Scientist: The target is a bacterial DUF7718 domain-containing protein, possibly just one domain of it, and the binder is an 81-residue minibinder.

The target sequence is: MTGIKEIKFIMMLTPGDRYCHKHIRFRGKVFSFVAQYETKLEGNWLPVVRYDTEHGFAHRDLFDKRGNKKKTPMFTEDYNEALTFAEYDIKSNWEIYKKAFLGGVGDEENN

The starting binder is: RERSPDAYPVVQLEITIGDVIGTLTVFSDGTADLAITSDDPDSRAAILDAMLDTLEAAYRFFGPDALRQDYRVVREERYFR

Co-folded model of the target and the binder:
Amino acid sequence: MTGIKEIKFIMMLTPGDRYCHKHIRFRGKVFSFVAQYETKLEGNWLPVVRYDTEHGFAHRDLFDKRGNKKKTPMFTEDYNEALTFAEYDIKSNWEIYKKAFLGGVGDEENN
Amino acid sequence: RERSPDAYPVVQLEITIGDVIGTLTVFSDGTADLAITSDDPDSRAAILDAMLDTLEAAYRFFGPDALRQDYRVVREERYFR
Repeated sequence: MTGIKEIKFIMMLTPGDRYCHKHIRFRGKVFSFVAQYETKLEGNWLPVVRYDTEHGFAHRDLFDKRGNKKKTPMFTEDYNEALTFAEYDIKSNWEIYKKAFLGGVGDEENN
Repeated sequence: RERSPDAYPVVQLEITIGDVIGTLTVFSDGTADLAITSDDPDSRAAILDAMLDTLEAAYRFFGPDALRQDYRVVREERYFR
């Protein structure tokens, strides 16, 4: 009946890992979203992988623990599909993303 | 039912439809806090329906890993080429 819906949630995956989500929709169509996995490192929640539409298209950002990021555009203009994929990707793979996020510099310290 | 002293939030949800805002916090002991800023039954129902849909999608995080891995490979090639 009313038009625009805004949905925000945070879901704890573990005490130190969480999924953060926001999207705006109208009549079943997603107009913008952020879907992000974060890990807690030294008391701070840091992004590890983020899917968002901030620049007018859907893309994925991969982070390392120093805050560097790699942006990859998604080949779709359907934000509903992009968000669905993002949710499944994070749900399925956040542990793999976490290892890559941490492993970018970890080998240097083992020596 | 009373909340355990050590409980902490595990899901925090906010839904806005028009002027109406609904919030739900689910705690580690299974208790929840729910607030909706309207007394209108249709508005409350719309918020509750959106909350249930959102919770169902969120709890899919606990689905089978093997199927998710196969799905990811196919979908990533479709979307990232």

Where does the binder sit?

Colleague: Its first strand pairs with a target strand through backbone hydrogen bonds to E6, K8, I10 and M12. Its first helix lies against that strand's side chains and reaches K91 on a target helix, while its C-terminal end starts out near target M74 and F85. These structures, and whether each substitution helps or hurts binding, are computed predictions that no measurement has confirmed.

Scientist: What does R72K do, in the binder's second helix?

Colleague: Predicted affinity stays about the same. Both side chains are positive and neither keeps a contact with the target, so the starting design remains the current lead.

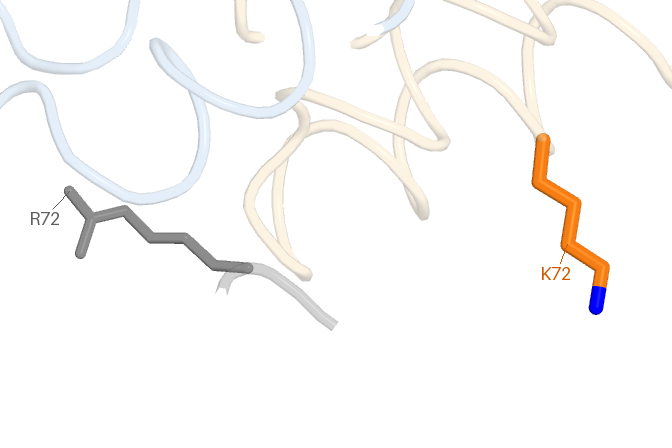
R72K, with the old binder overlaid on the new pose, the old side chain gray and the new one orange; target residues, otherwise blue, are too distant to appear. Dashes in these pictures mark polar contacts in a single prediction; the text goes by what most predictions agree on, which may be fewer bonds.

Scientist: And I17V, in the binder's first strand?

Colleague: Predicted affinity falls. Valine still rests against target K5, but the pose shifts and binder F62 gains a contact with target E87. The shorter side chain may fill this end of the interface less well. I17 stays.

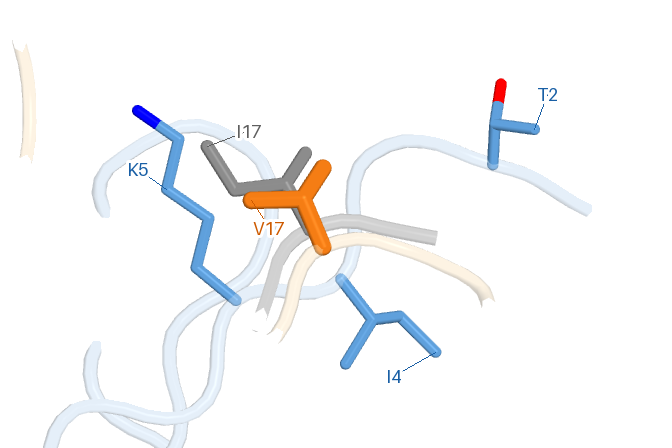
I17V beside target T2, I4 and K5.

Scientist: What about F61V, in the first helix?

Colleague: Predicted affinity rises, and this variant becomes the current lead. Phenylalanine lies against target K91, whereas valine meets E87 and Y88 as well. A compact hydrophobic group probably settles against the target helix more easily than the bulky ring.

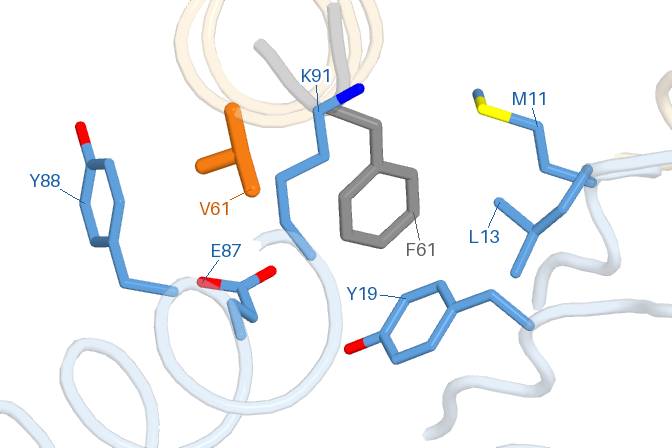
F61V among target M11, Y19, E87, Y88 and K91.

Scientist: How does T16W fare, on the strand?

Colleague: Predicted affinity is essentially unchanged, so threonine stays. Tryptophan keeps the backbone hydrogen bond to target E6 and also leans on that residue. Contacts appear toward the binder's C-terminus, while the salt bridge from binder E14 to target K8 disappears, with no net benefit.

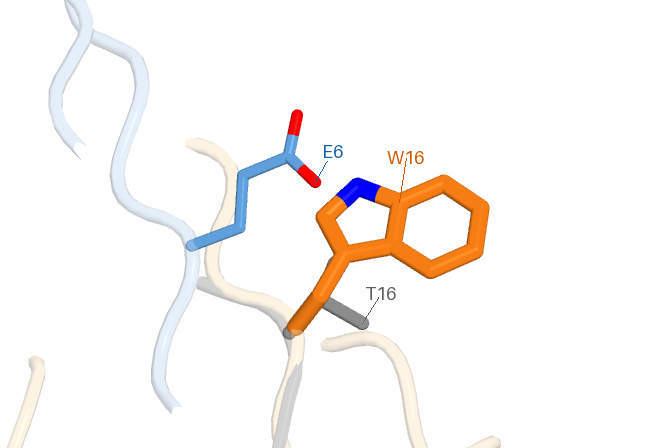
T16W next to target E6.

Scientist: And its neighbour, I15R?

Colleague: Predicted affinity falls sharply, and the variant is dropped. Isoleucine makes a hydrophobic contact with target I7. Arginine still touches I7 and adds a hydrogen bond to the target's E6 backbone, and binder V61 gains one to target K91. However, binder T16 loses its backbone pairing with E6, and binder I17 loses target K5. A long, charged side chain here seems to disrupt the end of the strand pairing.

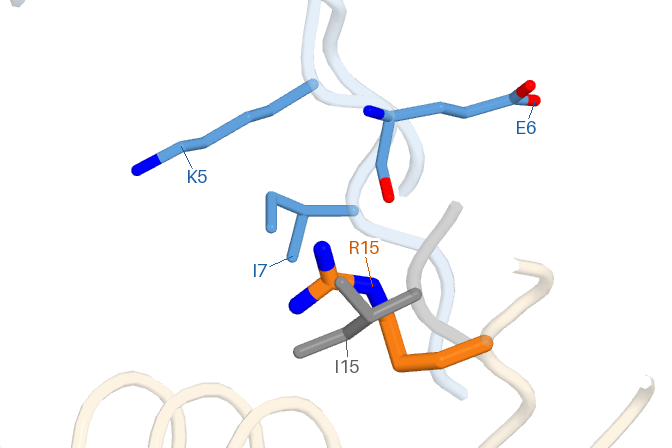
I15R with target K5, E6 and I7.

Scientist: What happens with V10L, toward the strand's other end?

Colleague: Predicted affinity holds level, and V10 stays. Both residues form a backbone hydrogen bond with target M12. Leucine loses valine's packing against M12, which suggests that this packing contributes little.

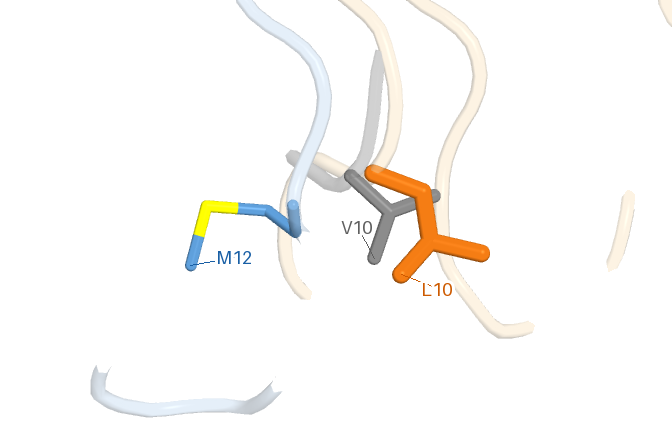
V10L beside target M12.

Scientist: And V11F, one position along?

Colleague: Here predicted affinity rises, so V11F joins F61V in the current lead. Valine touches only target M11, while phenylalanine spans F9 and M11, and binder L67 now reaches M11 too. The larger ring plausibly covers more of this hydrophobic face of the target strand.

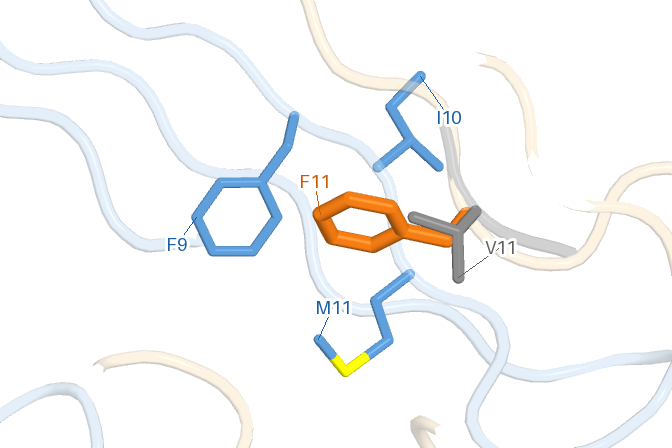
V11F with target F9, I10 and M11.

Scientist: What does S43D do, in the first helix?

Colleague: It leaves predicted affinity about where it is. Neither serine nor the negatively charged aspartate engages the target consistently, and the substitution is not kept.

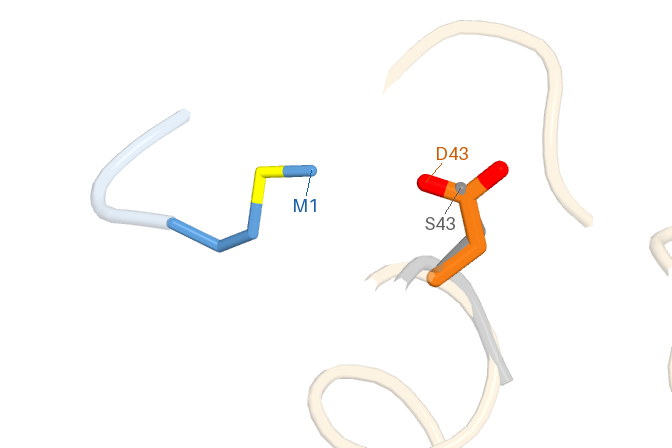
S43D with target M1.

Scientist: How about D65V, in the second helix?

Colleague: There is no appreciable change in predicted affinity. A charge gives way to a hydrophobic group, but neither has a lasting partner on the target. D65 stays.

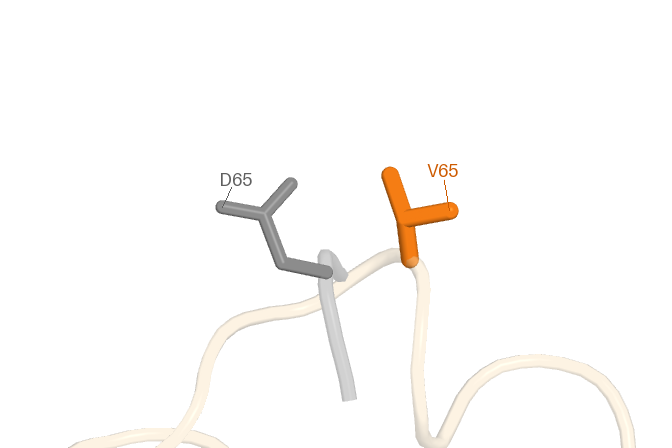
D65V, with the old binder overlaid on the new pose and no target residue near enough to draw.

Scientist: And A46D, back in the first helix?

Colleague: Predicted affinity is again similar. Neither alanine nor aspartate holds a target contact, which may be why the added charge is tolerated. The current lead stands.

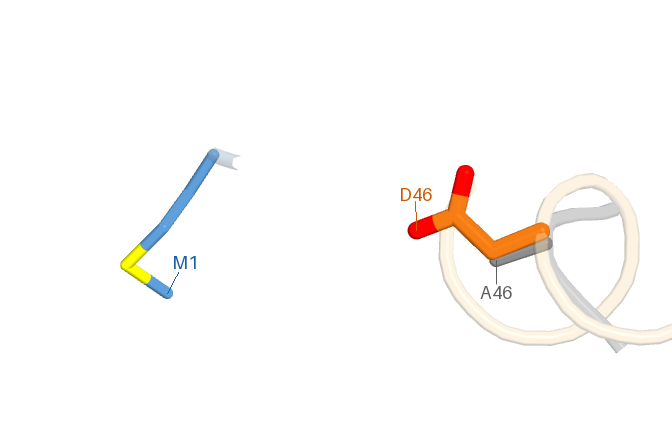
A46D with target M1.

Scientist: What about Y8W, in the loop before the strand?

Colleague: Predicted affinity hardly moves, so Y8 stays. Tyrosine only grazes target P15, while tryptophan lies against both M12 and P15. The contacts do not explain why that extra coverage brings no gain.

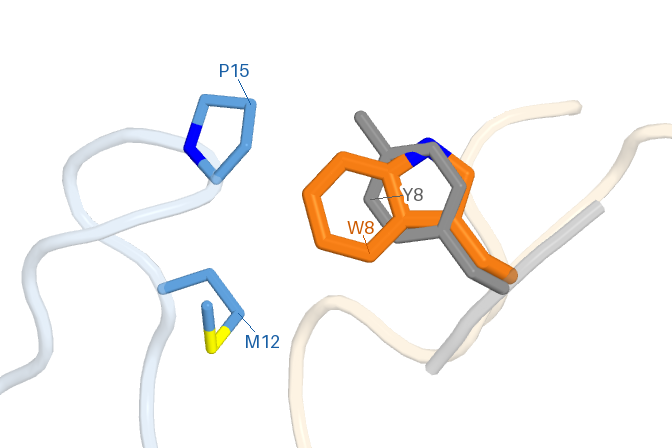
Y8W beside target M12 and P15.

Scientist: How does Q12Y compare?

Colleague: It roughly matches the current lead in predicted affinity and is not adopted. Either residue pairs with target I10 through the backbone, an interaction that needs no particular side chain.

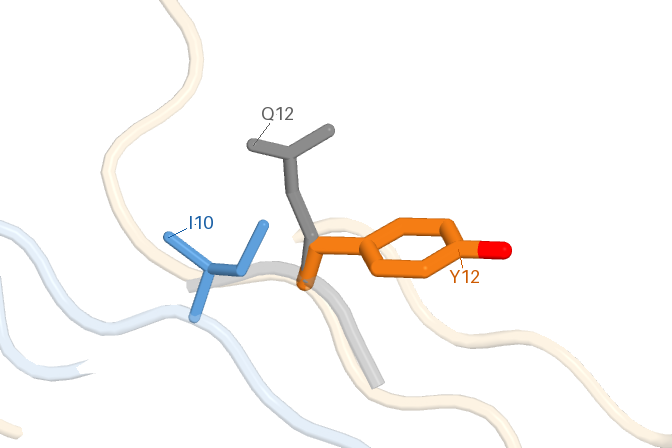
Q12Y next to target I10.

Scientist: And E14Q, also on the strand?

Colleague: Predicted affinity stays level. Neutral glutamine gives up the salt bridge with target K8 but keeps the backbone hydrogen bond to it. The charge pairing apparently adds little, as often happens when water competes for the charges. E14 stays.

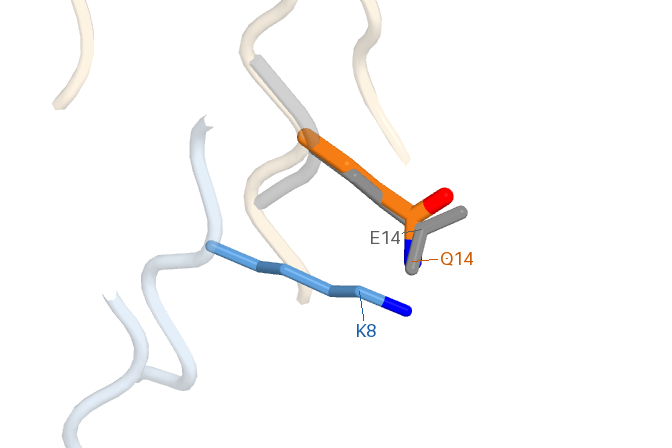
E14Q beside target K8.

Scientist: What does I17V do now, with F61V and V11F in place?

Colleague: Predicted affinity falls again, so isoleucine is retained. Valine touches target M1 and G3 as well as K5. Binder A46, A58 and Y59 gain contacts with target M1, F9 and M11 respectively, while binder A66 loses M11. These contacts do not readily explain the drop, but both backgrounds favor isoleucine.

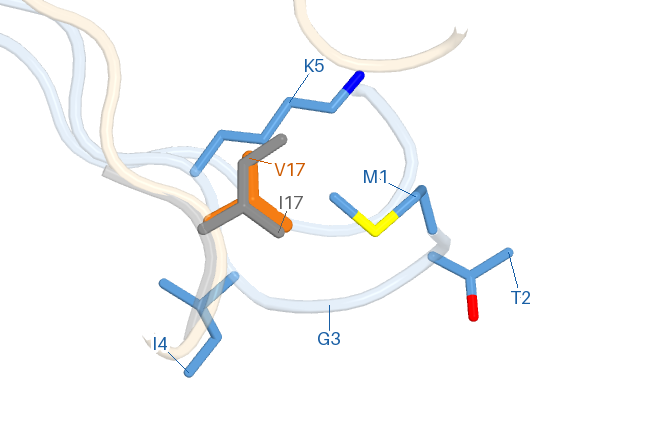
I17V with target residues M1 through K5.

Scientist: What about D70G, in the second helix?

Colleague: Predicted affinity rises, and D70G is carried into the current lead. Neither residue has a stable target contact. Elsewhere, binder F62 gains target E87, and binder P64 takes over from A66 against target M11. Removing a charge or allowing more backbone freedom might let this region resettle, but the contacts establish no direct cause.

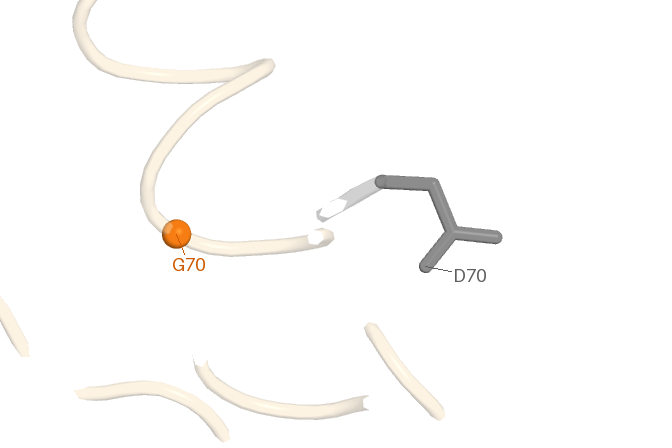
D70G, with the old binder overlaid on the new pose and no target residue within drawing range.

Scientist: And R60L, in the binder's first helix?

Colleague: Predicted affinity is about equal. Arginine and leucine each merely brush target Y88, probably too lightly for their different chemistry to matter. Binder R60 stays.

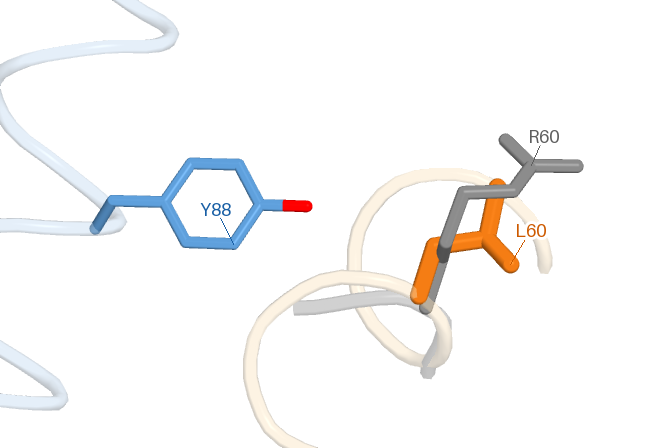
R60L near target Y88.

Scientist: How does T16R fare?

Colleague: It makes no clear difference to predicted affinity and is not kept. Arginine preserves the backbone hydrogen bond with target E6 and rests against that residue without forming a salt bridge, while binder E14 adds packing against target K8. Threonine, tryptophan and arginine perform alike, suggesting that position 16 works mainly through its backbone.

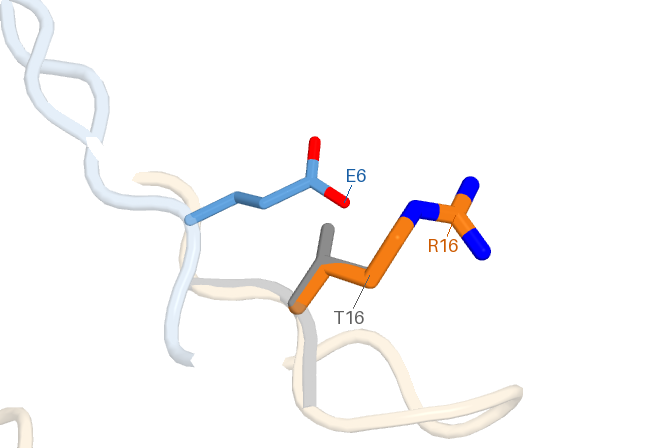
T16R next to target E6.

Scientist: Which design comes out best overall?

Colleague: The one combining V11F, F61V and D70G. Its predicted affinity is far above that of the start, and its interface is modelled with confidence.

Its sequence is: RERSPDAYPVFQLEITIGDVIGTLTVFSDGTADLAITSDDPDSRAAILDAMLDTLEAAYRVFGPDALRQGYRVVREERYFR

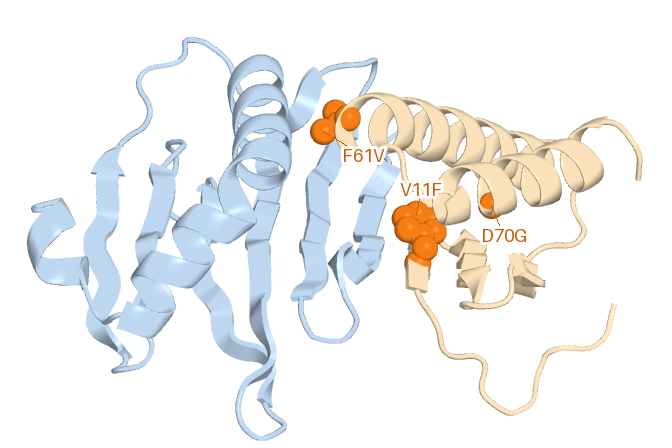
The whole final complex, with the target pale blue, the binder pale orange and the substitutions V11F, F61V and D70G marked by orange spheres.

Scientist: So what does this target want from a binder?

Colleague: The predictions favor a strand whose positions 10, 12, 14 and 16 pair by backbone with target M12, I10, K8 and E6. Those positions tolerate the side chains tried. The alternating positions favor hydrophobic residues: binder F11 against target F9 and M11, I15 against I7, and I17 against K5. Binder L13 also meets target F9, though no variant tests it.

On the first helix, the predictions prefer compact valine to phenylalanine at 61, facing target E87, Y88 and K91. Binder F62 bridges target M11 and Y19 to E87 and K91, with support from binder A50 on target K5, T54 on F9, and P64 and L67 on M11, all likewise untested. Glycine is favored over aspartate at 70, apparently indirectly, and the starting C-terminal contacts are absent from the final interface.

The predictions argue against arginine at 15 and against shortening I17 to valine. They give little reason to add bulk at 8, 10, 12 or 16, or to change the charge at 43, 46, 60 or 65.